The target is a thioesterase family protein from Gammaproteobacteria.

Target sequence: MFEFHIDPRFSETDALGHINNTVLPVWFEAARADLFRLVHPRLTRDDWPMILASIKVDFIDQIHLGGGVTIRTGIQKIGTKSFTVEQQAFQHDKLVARGEAVLVWFDYRQQTSQPIPEEVRLLLQPHLLENSPA

Starting nanobody, numbered sequentially along the chain: QVQLVESGGGLVQPGGSLRLSCAASGFTFSNYYMTWVRQAPGKGPEWIATIFLYGLPLYADSTKGRFTISRDNAKNTLYLQMTSLKPEDTALYYCARNARTFEPFFDFDYRGPGTQVTVSS

Predicted complex (target, then binder):
Amino acid sequence: MFEFHIDPRFSETDALGHINNTVLPVWFEAARADLFRLVHPRLTRDDWPMILASIKVDFIDQIHLGGGVTIRTGIQKIGTKSFTVEQQAFQHDKLVARGEAVLVWFDYRQQTSQPIPEEVRLLLQPHLLENSPA
Amino acid sequence: QVQLVESGGGLVQPGGSLRLSCAASGFTFSNYYMTWVRQAPGKGPEWIATIFLYGLPLYADSTKGRFTISRDNAKNTLYLQMTSLKPEDTALYYCARNARTFEPFFDFDYRGPGTQVTVSS
Repeated sequence: MFEFHIDPRFSETDALGHINNTVLPVWFEAARADLFRLVHPRLTRDDWPMILASIKVDFIDQIHLGGGVTIRTGIQKIGTKSFTVEQQAFQHDKLVARGEAVLVWFDYRQQTSQPIPEEVRLLLQPHLLENSPA
Repeated sequence: QVQLVESGGGLVQPGGSLRLSCAASGFTFSNYYMTWVRQAPGKGPEWIATIFLYGLPLYADSTKGRFTISRDNAKNTLYLQMTSLKPEDTALYYCARNARTFEPFFDFDYRGPGTQVTVSS
């Protein structure tokens, strides 16, 4: 799995002194960066090949200021035109949140979804998580 | 009130380097993609680079390898490091805030007044 480290900031806290839940989608998006570099190493805008179709965030435990958060990112499944990213956030070695993101292979000029190219499928397969049925 | 203020432009010889800065205020900077755009005299605006919330950059083909976009979310500042400058890089450079959740990443809701970069011997 890819790993991404975040140090929570005071500006991200809610009125109860915990990290605001609305921060998690932002942290999960940031943690997908290594995956984006894997599948689009040129990092060019005009041929950006993906569109985000959906996200799901499960808030499992409170996240506190004063401890680093590690986000682990893997692939839950690979479809014909889309793949599902699995993300897990840990603080003090405890699972505090989970994320899922569905990314669709997309041609922005034609405004259509496309099959994931075989070379991209081969890049994604080593990152498939075991026992991740749907 | 959203404000974006660029600095660091100037006159430079071909092959030279400049670092542009964009100071942001009036919004939560870390929640927005940010973009550098340039506009040369008599031409339309040209997208240069966009940076994701925590630092993933996207570049235009014309400046890839010579320009580096970066951000410091703690200082609410966007940067553009330019190297190997050419006369065709002469333009007004401005930073822009991307509208959130828009795809593709081409919709901007605020921009700064810009800083002039002039590359000439």

All structures and binding effects described here are computed, and it would take experiments to confirm them.

## Step 1: F52->R

Binder F52, in CDR2, rests against target F36 and W48. Replacing it with arginine is predicted to weaken binding greatly, so the starting design remains the running best. The variant has no reliable pose, but a charged group is probably a poor substitute for a ring beside two aromatic side chains.

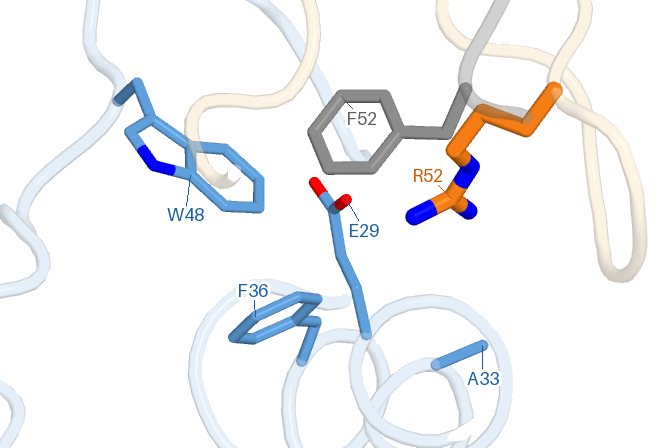
F52->R beside target F36 and W48, with the old side chain in gray, the new one in orange and target residues in blue. These views use one predicted model apiece and draw its polar contacts as dashes; a bond that most other predictions lack is treated as absent in the text.

## Step 2: L53->V/L58->R

Two CDR2 leucines change together: L53, which touches target V26, and L58, which lies against target L43 and W48. The pair scores far below the running best and is dropped. With no trustworthy structure, I suspect the charge introduced beside a hydrophobic patch, though the shorter valine could also contribute.

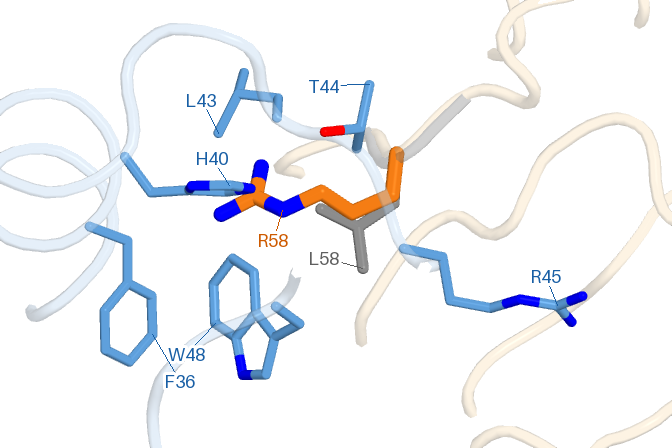
L58->R overlaid on the earlier pose, near target L43, R45 and W48.

## Step 3: L56->I/E103->M

In CDR2, L56 contacts target A33, F36, R37 and L43, while E103 in CDR3 leans on target I51. With isoleucine and methionine in their places, the modelled interaction gets weaker. The binder's placement is uncertain, and either branching closer to the backbone at 56 or losing the carboxylate at 103 could be responsible.

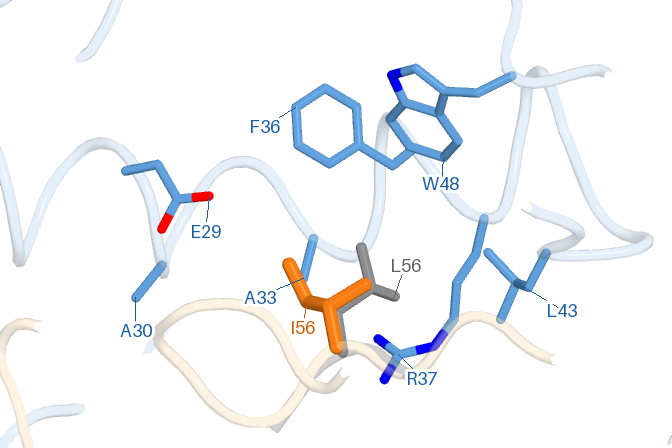
L56->I overlaid on the earlier pose, among target A33, F36, R37 and L43.

## Step 4: P57->I/E103->M

The same methionine, replacing the glutamate beside target I51, now comes with a substitution at CDR2 residue P57, which touches target L43. This variant ranks much lower than the running best and cannot be placed with confidence. Proline restricts the backbone, so its removal may loosen CDR2, although this pair alone cannot establish that.

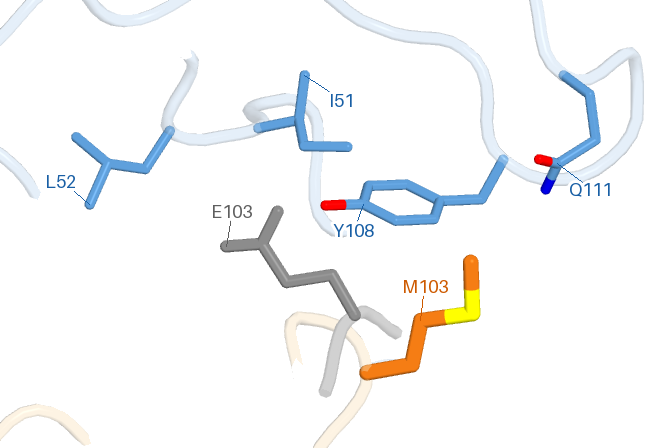
E103->M superposed on the earlier pose, near target I51, L52 and Y108.

## Step 5: L56->M

Binder L56 changes alone, to methionine, at its site against target A33, F36, R37 and L43. Predicted binding is essentially unchanged, and leucine stays.

Methionine keeps those partners and also reaches target W48. Elsewhere, binder Y59 gains a backbone hydrogen bond with target R45, while binder D61 comes close to the similarly charged target D46. A flexible hydrophobic chain seems to fit here, with the gains perhaps offset by that repulsion.

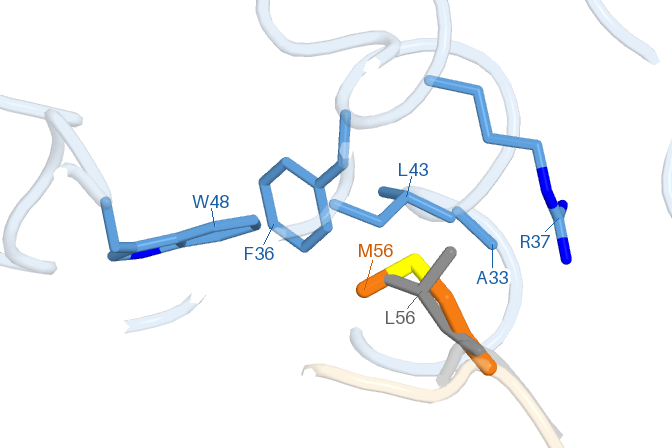
L56->M with target A33, F36, R37, L43 and W48.

## Step 6: L58->Q

Glutamine replaces binder L58, the leucine against target L43 and W48. The modelled interaction becomes much weaker, and no dependable pose emerges. Glutamine is neutral and roughly leucine's size, which suggests that polarity is enough to spoil this contact. That also makes the arginine a plausible cause of the loss in step 2.

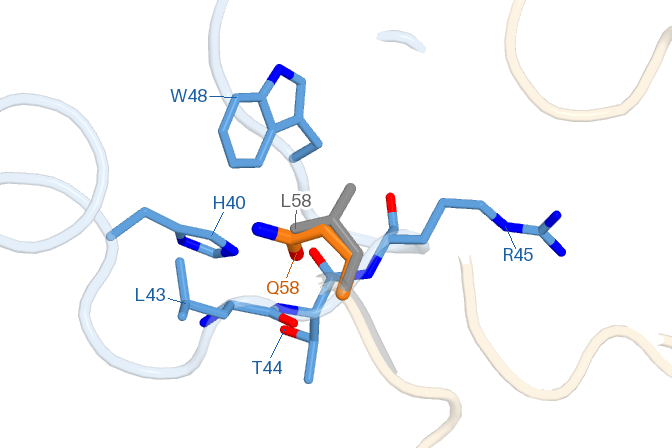
L58->Q placed on the earlier pose, beside target L43, T44, R45 and W48.

## Step 7: F106->R

In CDR3, F106 lies against target R45, and this substitution swaps its ring for a positively charged chain. The variant scores about level with the running best and is not kept.

The new arginine only grazes target I51. Binder Y59 adds a backbone hydrogen bond with target R45, binder K64 meets target T44, and binder D61 approaches the negative charge of target D46. The phenyl ring appears dispensable, or at least its contact is easily compensated.

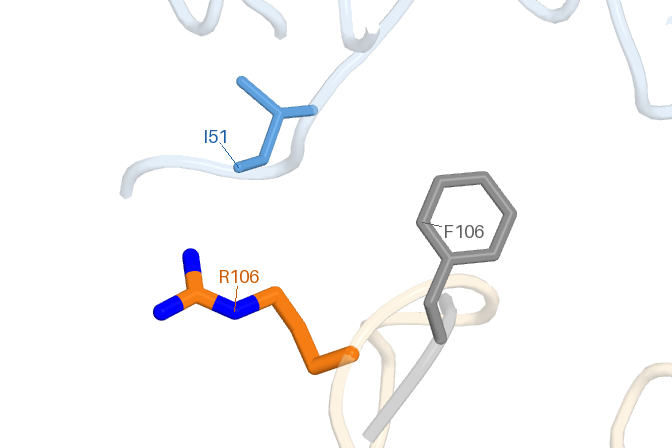
F106->R and target I51, with the old binder overlaid on the new pose.

## Step 8: F52->L/F108->Y

Binder F52 gives up its ring against target F36 and W48, while CDR3 residue F108, which has no consistent target contact, acquires a hydroxyl. The pair ranks alongside the running best, which stays as it is.

Binder L52 retains target F36 but loses W48, and binder Y108 hydrogen-bonds to target R45. Binder N31 picks up target V26, binder L53 shifts from V26 to A30, and binder E103 meets target Y108. Meanwhile, binder Y54 loses target E12 and W27. Leucine may be adequate at 52, or the tyrosine may be covering its cost.

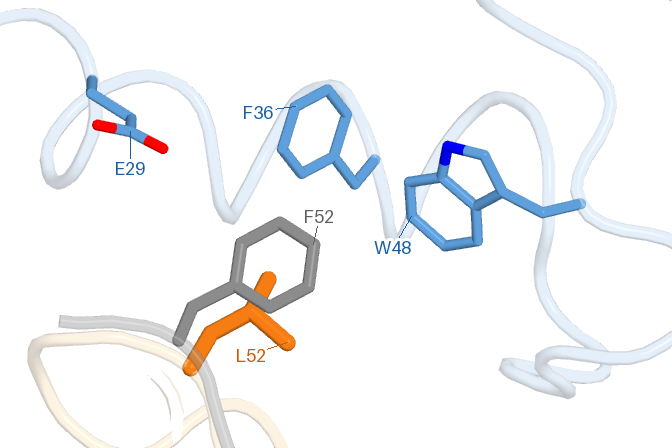
F52->L beside target E29, F36 and W48.

## Step 9: F52->Y/E103->F

Here binder F52, against target F36 and W48, gains a hydroxyl, and binder E103, against target I51, becomes aromatic. Together they are predicted to weaken binding. There is no reliable structure to explain why. The hydroxyl might crowd a nonpolar site, or position 103 might prefer a polar side chain.

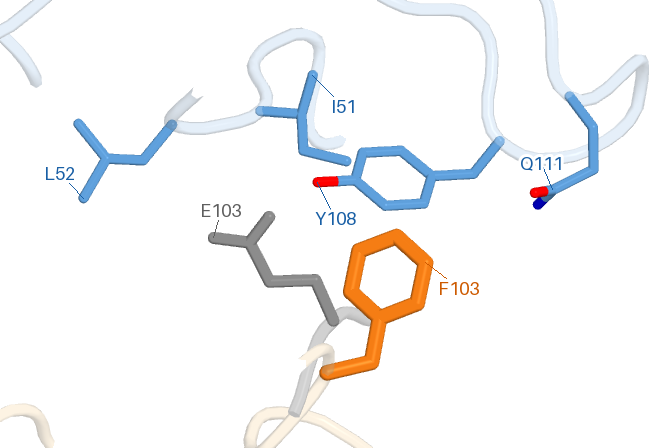
E103->F overlaid on the earlier pose, near target I51, L52 and Y108.

## Step 10: L56->I/P57->T

These CDR2 neighbours both touch target L43, and L56 also reaches target A33, F36 and R37. With both replaced, the design scores far below the running best. Its pose is unresolved, but adjacent beta-branched residues, one displacing a proline, could well alter the local backbone. Neither substitution can be blamed individually.

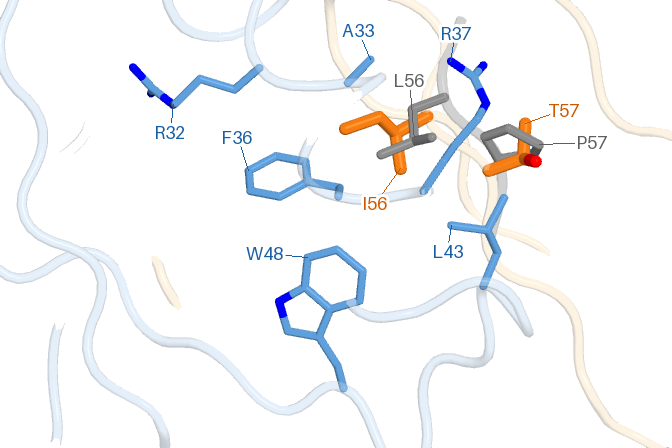
L56->I/P57->T superposed on the earlier pose, with target A33, F36, R37 and L43.

## Step 11: F52->N/L56->I

Asparagine replaces binder F52 beside target F36 and W48, and isoleucine again replaces binder L56 beside target A33, F36, R37 and L43. The modelled interaction gets far weaker, leaving no convincing placement. Both substitutions affect the cover over target F36, and a small polar amide seems ill suited to that job, though the isoleucine may share the cost.

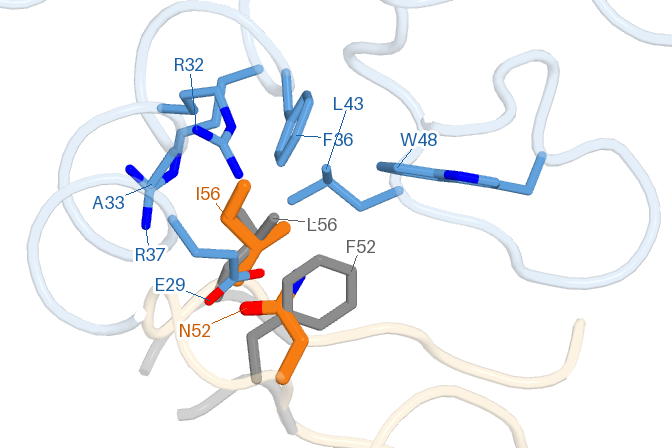
F52->N/L56->I overlaid on the earlier pose, around target A33, F36, L43 and W48.

## Step 12: P57->I

Binder P57, which contacts target L43, now becomes isoleucine with nothing else altered. The variant ranks far lower than the running best, so this substitution would suffice to explain step 4. No pose is dependable. Since isoleucine could still offer a nonpolar surface, I infer that proline's compact shape or backbone constraint is what matters.

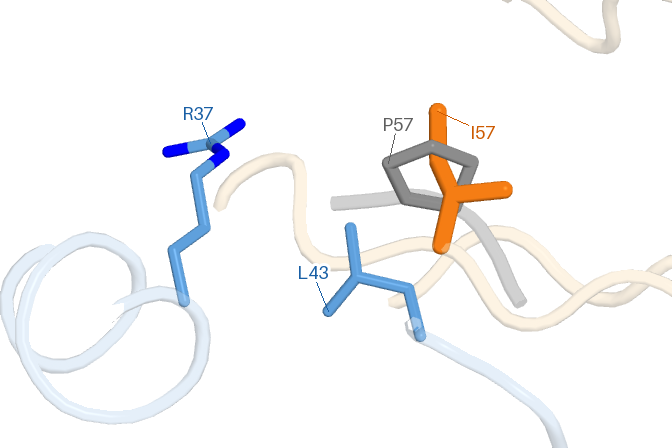
P57->I placed on the earlier pose, next to target R37 and L43.

## Step 13: P57->T/E103->F

Threonine takes the place of binder P57 at target L43, and phenylalanine that of binder E103 at target I51. The combination scores below the running best, still the starting design. The new contacts cannot be read reliably. The result fits a preference for proline at 57, but does not separate that from the effect at 103.

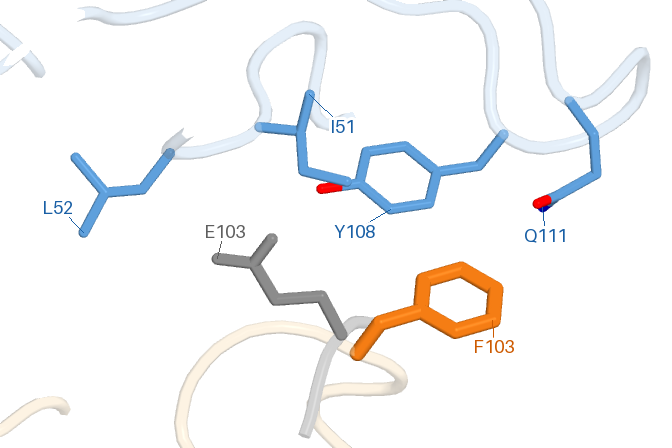
E103->F superposed on the earlier pose, with target I51, L52, Y108 and Q111.

## Step 14: Y59->T/F106->G

In CDR2, Y59 makes a backbone-to-backbone hydrogen bond with target L43, and in CDR3, F106 rests on target R45. Shrinking both is predicted to strengthen binding, and this variant becomes the running best.

T59 keeps the hydrogen bond, which needs no particular side chain, and G106 makes no persistent contact. These contacts do not explain the gain. Less bulk or a more flexible CDR3 may let the binder settle better, but the credit belongs to the pair.

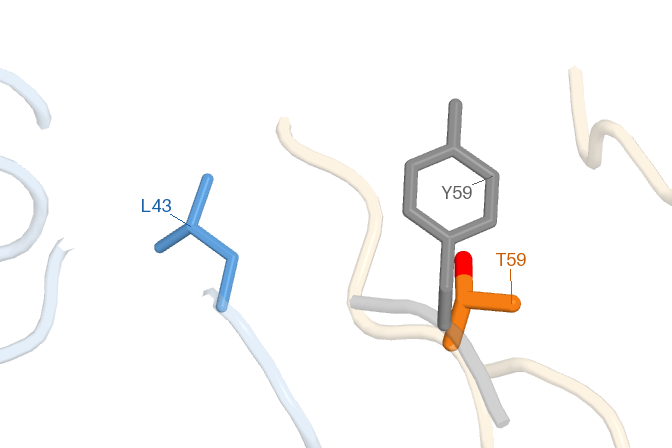
Y59->T beside target L43.

## Step 15: L58->K

In the new running best, binder L58 touches target L43, R45 and W48. Lysine here is predicted to weaken binding sharply and is not retained. Although the pose is uncertain, the charge would probably sit by hydrophobic side chains and near the positive R45. Arginine, glutamine and lysine all point toward a need for a nonpolar residue at 58.

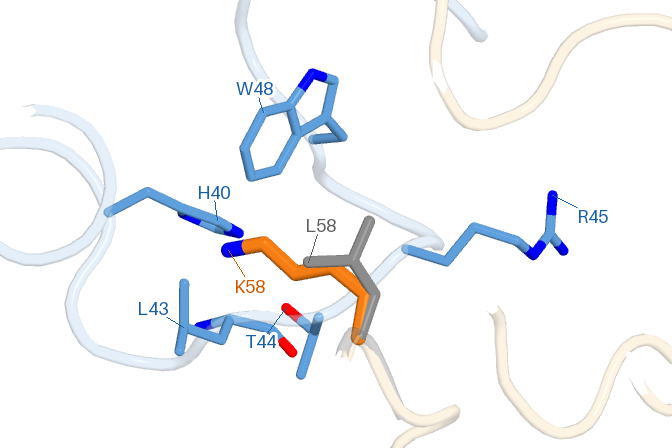
L58->K overlaid on the earlier pose, near target L43, R45 and W48.

## Step 16: F105->M

CDR3 residue F105, now lying against target R45 and Y108, becomes methionine. The modelled interaction gets stronger, and the substitution joins T59 and G106 in the running best.

M105 holds both partners and adds target W48. Binder T59 also gains a backbone hydrogen bond with target R45, although binder D61 moves near the like charge of target D46. The flexible thioether chain probably follows this surface better than a rigid ring does.

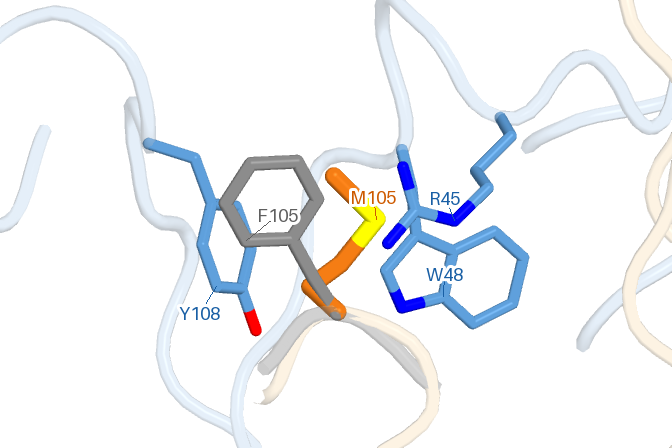
F105->M among target R45, W48 and Y108.

## Step 17: Y54->R

In CDR2, Y54 currently contacts target I6, V26 and A30. Arginine in its place leaves predicted binding about where it was, so the running best is unchanged.

R54 keeps target A30 and forms a salt bridge with target E12, but gives up I6 and V26 and sits close to target R9. The favorable charge pair is probably balanced by repulsion and lost packing.

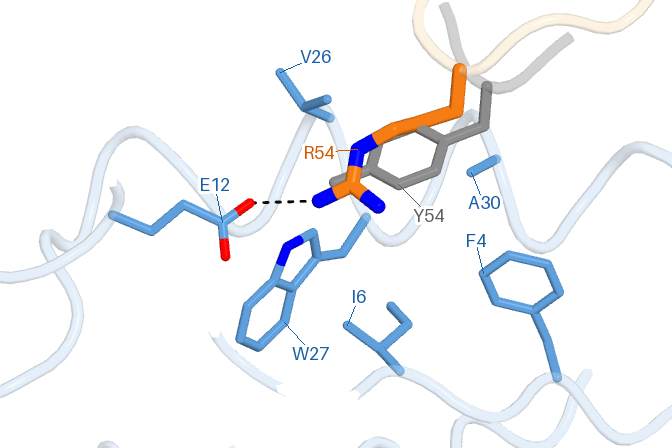
Y54->R with target I6, E12, V26 and A30.

## Step 18: Y54->L/F108->Y

Binder Y54, against target I6, V26 and A30, becomes leucine, and binder F108, still without a stable contact, becomes tyrosine. The pair ranks higher than the running best, and both substitutions are kept.

L54 retains target V26 and A30, while binder Y108 just brushes target R45. Binder W47 gains contact with target T44, and the backbone of binder G106 hydrogen-bonds to R45. Binder T59 loses its bond to R45, but binder D61 also moves clear of target D46. A modest resettling of the interface may explain the gain, which cannot be assigned to either substitution alone.

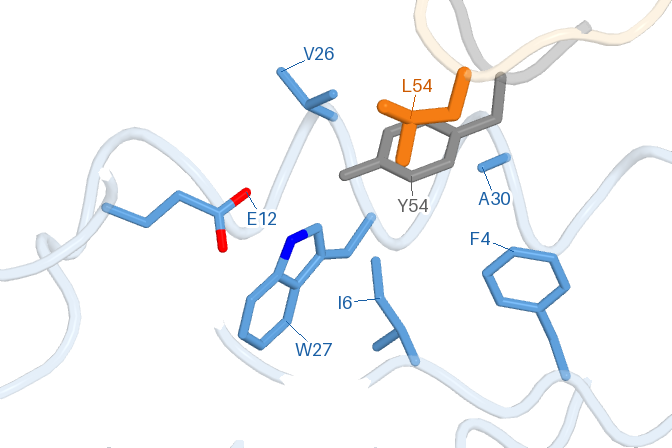
Y54->L with target I6, V26, W27 and A30.

## What the predictions favor

The overall best design carries Y54->L/Y59->T/F105->M/F106->G/F108->Y. It ranks far higher than the start, and its interface is predicted with confidence.

Final sequence: QVQLVESGGGLVQPGGSLRLSCAASGFTFSNYYMTWVRQAPGKGPEWIATIFLLGLPLTADSTKGRFTISRDNAKNTLYLQMTSLKPEDTALYYCARNARTFEPMGDYDYRGPGTQVTVSS

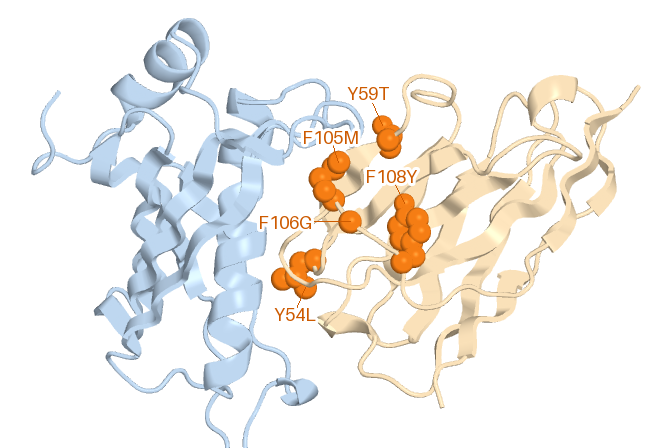
The whole final complex, with the target in pale blue, the binder in pale orange and side chains that differ from the start as orange spheres.

The predictions favor a hydrophobic CDR2 covering target F36, L43 and W48. That means phenylalanine or possibly leucine at binder position 52, leucine or methionine at 56, and leucine at 58, with P57 probably maintaining their geometry. Binder L53 and L54 extend this surface over target V26 and A30. In CDR3, F102 covers target P25, V26, E29 and L52, P104 meets target W48, and position 105 does better with methionine than with phenylalanine.

Polar contacts surround that core. Binder Y33 hydrogen-bonds to target E29, binder D61 and K64 engage target R42, and binder E103 bonds to target Y108 and the backbone of target L52. Binder positions 59 and 106 reach target L43 and R45 through their backbones, so small residues serve there.

The clearest things to avoid are polar or charged side chains at binder position 58, arginine at 52, and loss of the proline at 57. Isoleucine at 56, asparagine or tyrosine at 52, and hydrophobic replacements for E103 also look unfavorable, though the evidence for them comes only from paired substitutions.